# Shaping a nanobody against the RelE toxin

The target is the toxin RelE from Embleya: MSYLVVYDAPAARQKAGLPQPAVAALNDLESALERDPWSVGGRMHSGLKTMREVAFGAFGFITFVIEDNRVRVSVMNVVWTG

The starting binder is a nanobody: QVQLQESGGGLVQAGGSLRLSCAASGITSSNYLVAWYRQTPGKQRERIAIIFLFGYTFYVDSVKGRFTISRDDAKNTMYLQMNSLIPEDTAVYYCNLFLLRGGSIDDFWGRGTQVTVSS

Here is the predicted structure of the unmutated complex.
């Protein structure tokens, strides 16, 4: 089963501003999310287990929601602190 | 406008502990990440700890196991608990906050607080 990874409007804007090393690292994370978003590690929101944050690369993290009923991952934030 | 106020620095003997606080004012949400940096004279600032929105944390190896970053979203305050202090921890400590608004990311810095560890 392959999940569709989508970005909401704020996250899409954040993604567009990433430097090339961040883009490469995010692409690797996207592939992992497509295969199994439940297995990528990171931290779940205390009030909602489908809402998660995970690191990518040396300086990045995303927040996302797993929507099993739609076989979809919705990314809400993309942050690069480097 | 966002302002960060650090407190809790001072002089402490090696092996001792300190707790730094960083209080944020002028923000209306908990949609931010927070980091602690430190700087010794003649060196670049070093990020030593960062905490993300849901509590995910990273530490540099030199402080891992001794320092703990945490946040209290109700107070918009973040903390750095520093245990087992050594003279090499002597530095100015700065808090840094990344505020997420829609698609923008704005960062803010505190003025810093001095920590001095005597042998």

Residues are numbered sequentially along each chain, not by an antibody scheme. Every structure and outcome here is a computed prediction about the interface, with no experiment behind it.

The site is a set of RelE strands bordered by loops and a helix. In the binder's CDR2 loop, the backbone from Leu53 to Tyr56 hydrogen-bonds to target Glu53, while Phe54 nestles among the surrounding side chains. Binder Leu33, in CDR1, spans the target's hydrophobic Phe61 and Val79. CDR3 reaches target Val79, Thr81 and Gln14, and the binder's framework Arg47 hydrogen-bonds to that same threonine.

A script picks the mutations, always in the binder. Each mutant is built on the best design so far, the incumbent, and compared with it.

## 1. I50Y, Y56E and I105M

Binder Ile50 grazes target Thr81, Tyr56 lies against target Gly42, Arg43 and Glu53, and Ile105 rests on target Gln14 and Val79. In our computational screen, this trio is predicted to weaken binding sharply. No reliable pose emerges, so there are no new contacts to read. One possible cause is repulsion between the new glutamate and target Glu53.

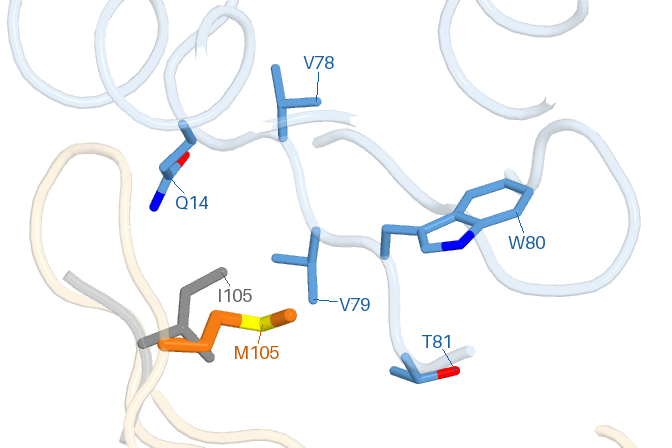
I105M laid onto the incumbent's pose near target Gln14 and Val79, with the old side chain gray, the new one orange and target residues blue. The close-ups each come from a single predicted structure, whose polar contacts are dashed; some don't hold up in repeat predictions, and the text doesn't count them.

## 2. G103Q and I105L

Binder Gly103 skims the target helix at Pro10, Arg13 and Gln14, while Ile105 meets target Gln14 and Val79. Introducing these mutations greatly decreases predicted affinity and leaves the binder's placement uncertain. Glutamine may crowd the helix, or leucine's different branching may fit poorly.

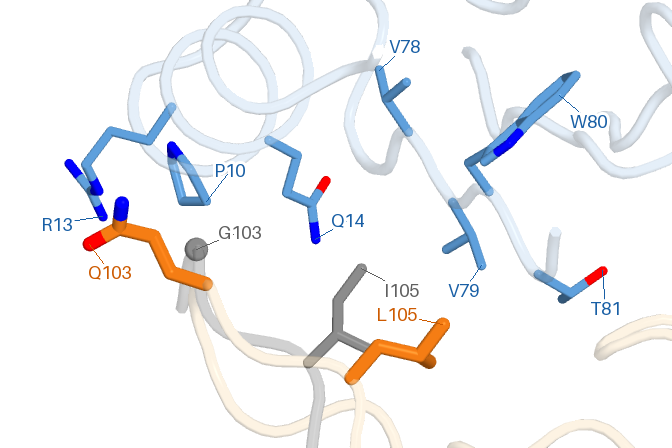
G103Q and I105L beside target Pro10, Arg13, Gln14 and Val79.

## 3. G55S and G102F

The backbone of binder Gly55 hydrogen-bonds to target Arg43 and Glu53, and Gly102 brushes target Pro10 and Arg13. So here's the deal with this mutant: it is predicted to bind far worse, with no dependable pose. Glycine allows backbone angles that other residues resist, so either loop might be strained.

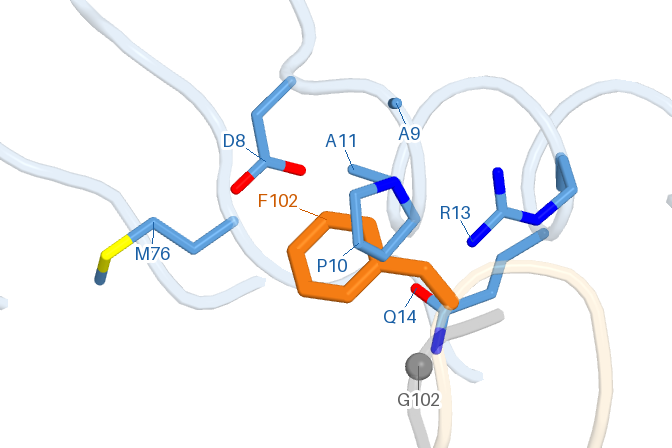
G102F overlaid on the incumbent's pose near target Pro10, Arg13 and Gln14.

## 4. Y56H and G102K

Binder Tyr56 leans on target Gly42, Arg43 and Glu53, while Gly102 sits at the edge of target Pro10 and Arg13. With both replaced, the complex is expected to form much less readily, and its geometry is unresolved. Histidine offers less nonpolar surface than tyrosine, and lysine could be repelled by target Arg13.

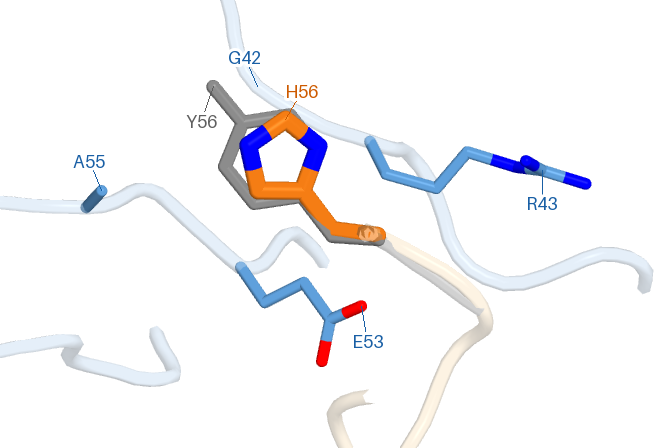
Y56H placed on the incumbent's pose beside target Gly42, Arg43 and Glu53.

## 5. L33V, L53H and F54L

Binder Leu33 and Leu53 both touch target Phe61, and Phe54 fits among target Met44, His45, Met51, Arg52, Glu53 and Thr63. The screen predicts that these mutations weaken binding severely, and it yields no trustworthy pose. Losing such a well-surrounded ring is a plausible cause, though the other mutations could matter as much.

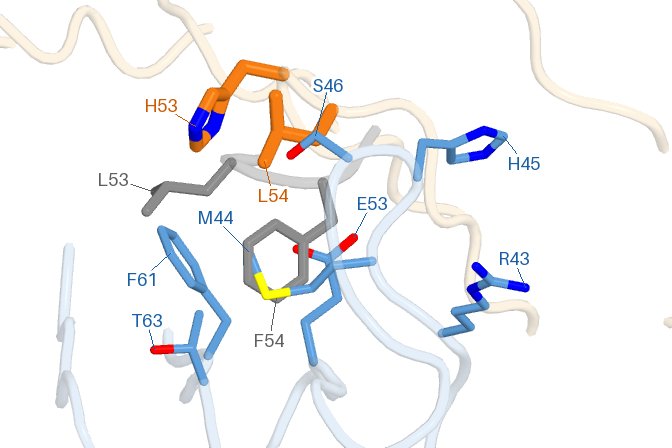
F54L and L53H among target Met44, His45, Glu53, Phe61 and Thr63.

## 6. F52D and L100I

Binder Phe52 sits against target Phe61, and Leu100 against target Val79. Introducing this pair cuts predicted affinity steeply, leaving no clear binding arrangement. Aspartate seems the likelier problem, since it puts a negative charge beside a hydrophobic ring and near target Glu53.

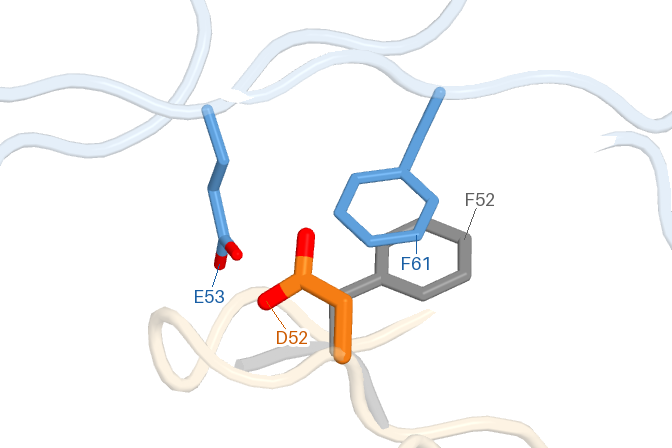
F52D superimposed on the incumbent's pose with target Glu53 and Phe61.

## 7. F52W, G102N and I105L

Binder Phe52 contacts target Phe61, Gly102 grazes the target helix, and Ile105 meets target Gln14 and Val79. Here's the deal: modelled binding is far worse, and the pose is uncertain. Tryptophan may be too bulky, but I105L and changes at Gly102 have also appeared in earlier losses.

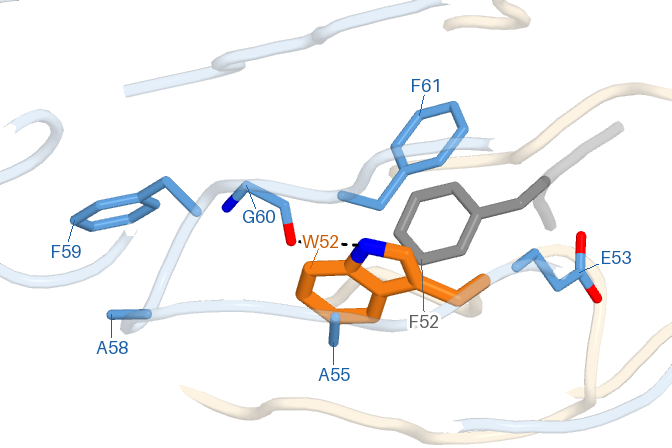
F52W near target Glu53, Ala55, Phe59 and Phe61.

## 8. N31E and L53I

Binder Asn31 has no steady partner, while Leu53 touches target Phe61 and hydrogen-bonds through its backbone to target Glu53. Upon these mutations, the complex is predicted to form far less readily. No firm pose results, and the old contacts do not explain so large a drop.

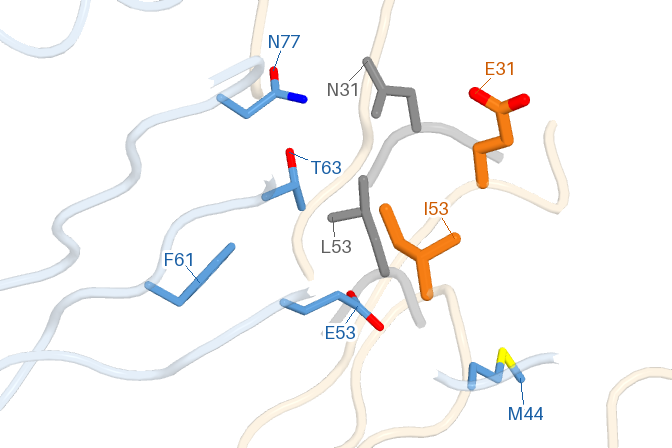
L53I and N31E with target Met44, Glu53, Phe61 and Thr63.

## 9. I50V, L53F and G102A

Binder Leu53 adjoins target Phe61, whereas Ile50 only brushes target Thr81 and Gly102 the target helix. In the screen, this set is predicted to weaken binding greatly, with no settled placement. Phenylalanine might crowd the CDR2 backbone away from target Glu53, or even alanine might restrict CDR3.

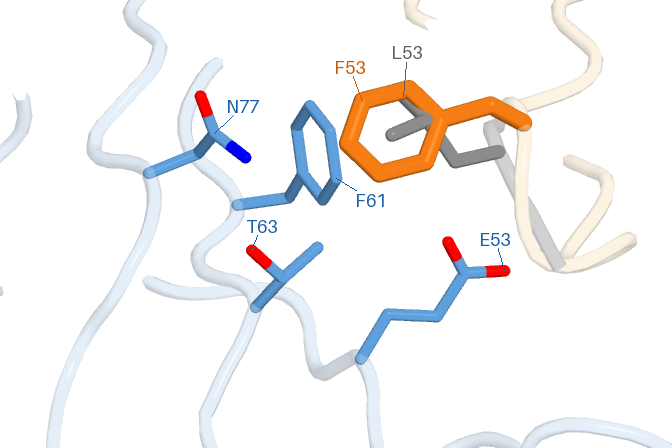
L53F laid onto the incumbent's pose near target Glu53, Phe61 and Thr63.

## 10. L33A, G55N and G102Y

Binder Leu33 bridges target Phe61 and Val79, Gly55 hydrogen-bonds to target Arg43 and Glu53, and Gly102 skims the target helix. Making these changes lowers computed affinity drastically, and no new contacts can be assigned. Alanine probably leaves a hydrophobic gap, while replacing the glycines may distort their loops.

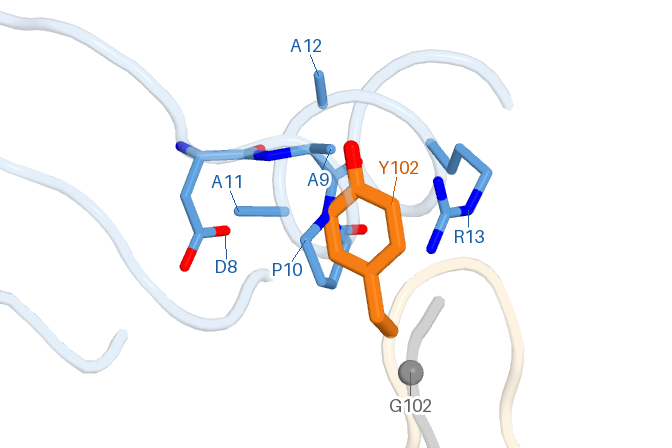
G102Y overlaid on the incumbent's pose beside target Asp8, Pro10 and Arg13.

## 11. L53I and F98L

Binder Leu53 contacts target Glu53 and Phe61, and Phe98 covers target Thr81. The story with this mutant is that it is expected to bind much worse, without a reliable pose. Leucine may not replace the ring's packing. L53I also appears in mutant 8, but neither case isolates it.

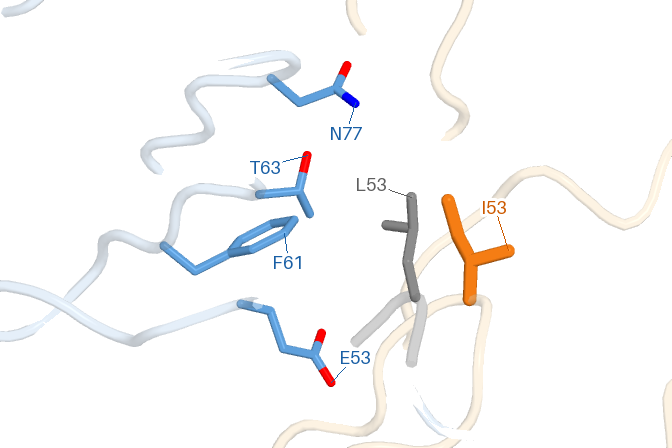
L53I beside target Glu53, Phe61, Thr63 and Asn77.

## 12. L33F and L53S

Both binder leucines lie against target Phe61, and Leu33 also reaches target Val79. Once they are swapped, the modelled complex forms far less readily and has no well-defined arrangement. A ring may overfill one spot while serine removes nonpolar bulk from the other.

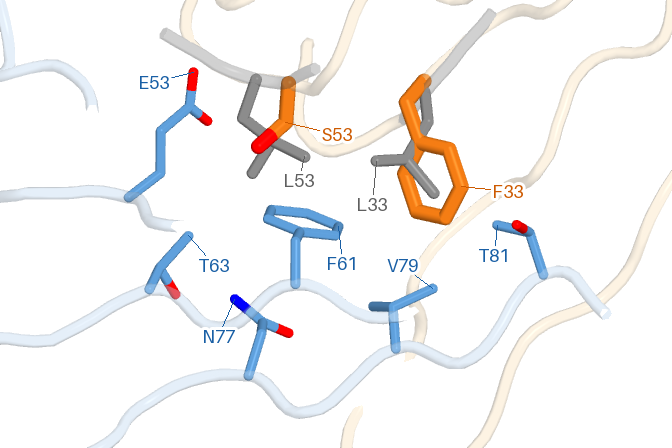
L53S and L33F placed on the incumbent's pose near target Glu53, Phe61 and Val79.

## 13. L33M and L100I

Binder Leu33 and Leu100 share target Val79, with Leu33 also on target Phe61. Our screen predicts much weaker binding and no dependable pose, so the starting design is still the incumbent. Both replacements are hydrophobic, which suggests that this patch is sensitive to shape as well as greasiness.

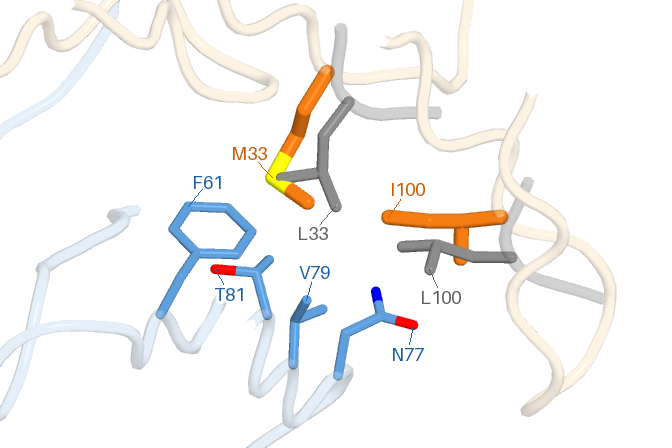
L33M and L100I around target Phe61, Asn77 and Val79.

## 14. F52M, L53I and F58M

Binder Phe52 and Leu53 both touch target Phe61, while Phe58 has no consistent target contact. Introducing these mutations increases predicted affinity, and this mutant becomes the incumbent.

Binder Met52 keeps the contact with target Phe61 and adds one with target Glu53. Ile53 gives up that ring but retains its backbone hydrogen bond. Meanwhile, Met58 and the unchanged Ile50 now reach target Phe61. Flexible methionines may settle around the ring more easily than rigid phenylalanines, although no single mutation can take the credit. L53I, present in earlier losses, is evidently acceptable in this company.

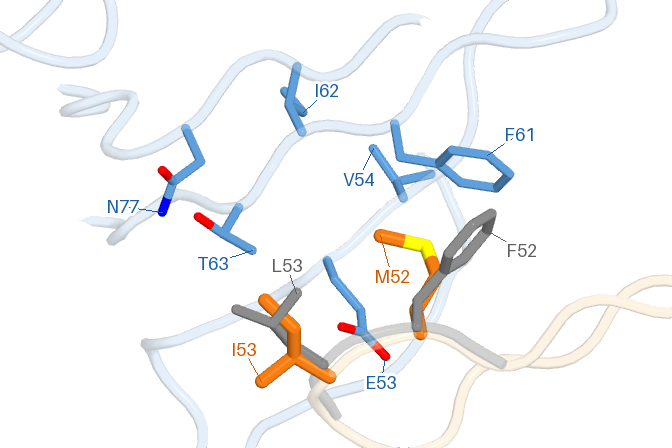
F52M and L53I with target Glu53, Val54, Phe61 and Thr63.

## 15. Y56L and M58L

Binder Tyr56 rests on target Gly42, Arg43 and Glu53, and Met58 on target Phe61. Upon these mutations, the complex is predicted to form more readily, so both carry forward into a new incumbent.

Binder Leu56 preserves the tyrosine's contacts, including the backbone hydrogen bond to target Glu53, and also reaches target Val54. Leu58 stays on target Phe61. A compact hydrophobic side chain at 56 may tuck closer to the strand, and leucine at 58 has less flexibility to lose on binding than methionine. Either could account for the gain.

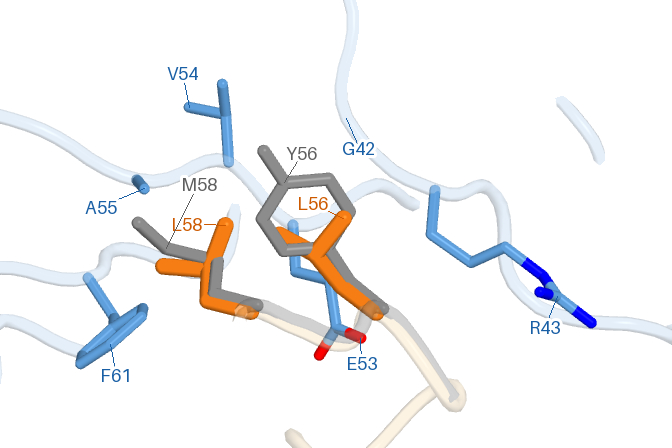
Y56L and M58L beside target Gly42, Arg43, Glu53, Val54 and Phe61.

## 16. M52I and L100W

In the incumbent, Met52 touches target Glu53 and Phe61, and Leu100 touches target Asn77 and Val79. So here's the deal with this pair: predicted binding is far worse, with no clear pose. Isoleucine may lack methionine's reach, or tryptophan may be too large to lie against the strand.

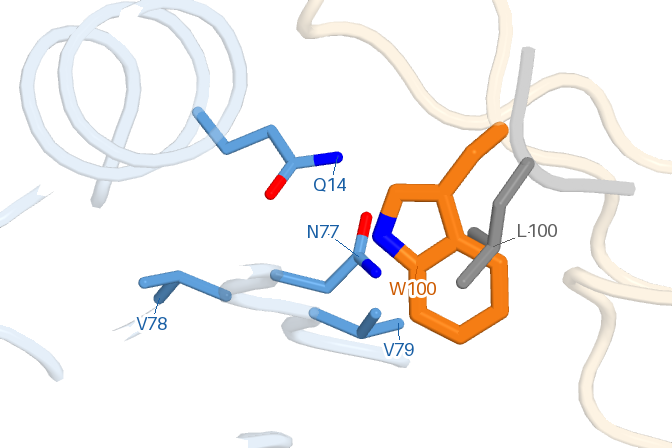
L100W superimposed on the incumbent's pose near target Gln14, Asn77 and Val79.

## 17. G102D, G103R and I105S

The backbone of binder Gly102 now hydrogen-bonds to target Arg13. Gly103 grazes the same helix, and Ile105 sits on target Gln14 and Val79. In the screen, these mutations are predicted to weaken binding sharply, leaving the pose unresolved. Aspartate could in principle pair with target Arg13, but lost loop flexibility and hydrophobic contact may outweigh any such benefit.

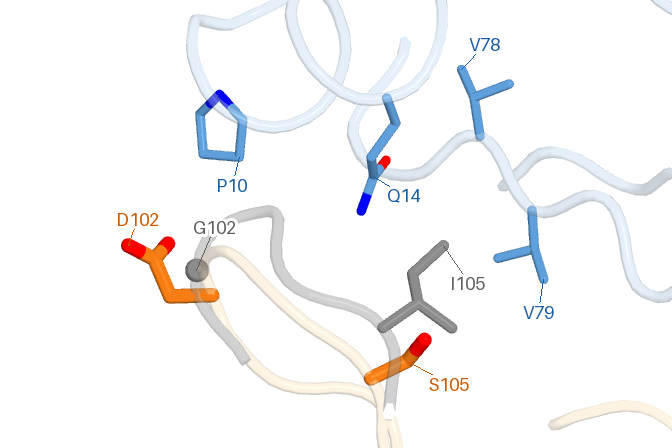
I105S and G102D near target Pro10, Gln14 and Val79.

## 18. L33K, L100I and G103N

Binder Leu33 covers target Phe61 and Val79, Leu100 meets target Asn77 and Val79, and Gly103 brushes the target helix. Introducing this set greatly decreases predicted affinity and gives no reliable pose, so the incumbent stays. Burying lysine's charge on a hydrophobic patch is a likely cost, though the other mutations may contribute.

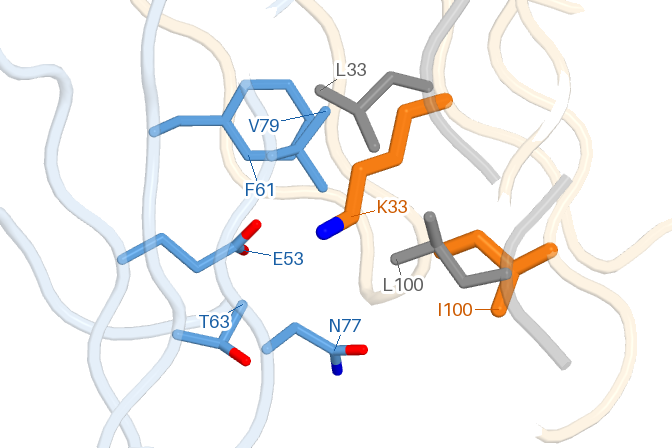
L33K and L100I among target Glu53, Phe61, Asn77 and Val79.

## What RelE wants from a binder

The best design overall is mutant 15: QVQLQESGGGLVQAGGSLRLSCAASGITSSNYLVAWYRQTPGKQRERIAIIMIFGLTLYVDSVKGRFTISRDDAKNTMYLQMNSLIPEDTAVYYCNLFLLRGGSIDDFWGRGTQVTVSS

It differs from the start by F52M, L53I, Y56L and F58L, all in CDR2. It is predicted to bind far better than the starting nanobody, though confidence in its modelled interface is only moderate.

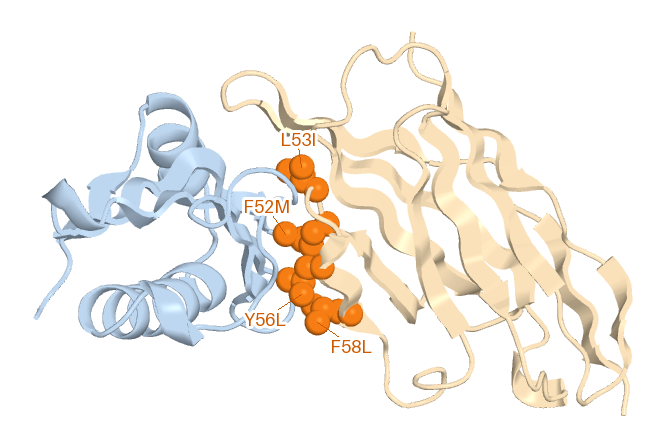
The whole final complex, with the target pale blue, the binder pale orange and the side chains that differ from the start as orange spheres.

The predictions favor a binder whose backbone at positions 53 to 56 hydrogen-bonds to target Glu53, with Phe54 seated near target Met44 and His45 and a glycine at 55. Around that anchor, they favor medium-sized, nonaromatic hydrophobic side chains: binder Ile50, Met52 and Leu58 on target Phe61, and Leu56 against target Gly42, Arg43 and Val54.

Elsewhere they favor keeping the starting residues. Binder Leu33, Leu100 and Ile105 provide aliphatic cover for target Val79. Binder Phe98 and Arg47 offer target Thr81 a ring and a hydrogen bond, and glycines at 102 and 103 lie beside the target helix.

The predictions discourage putting charges at hydrophobic contacts, replacing the loop glycines, shrinking binder Phe54 or Phe98, and reshaping the side chains around target Val79, even conservatively. Because every mutant combines mutations, these are warnings about patterns, and a substitution that loses in one combination may still fit in another.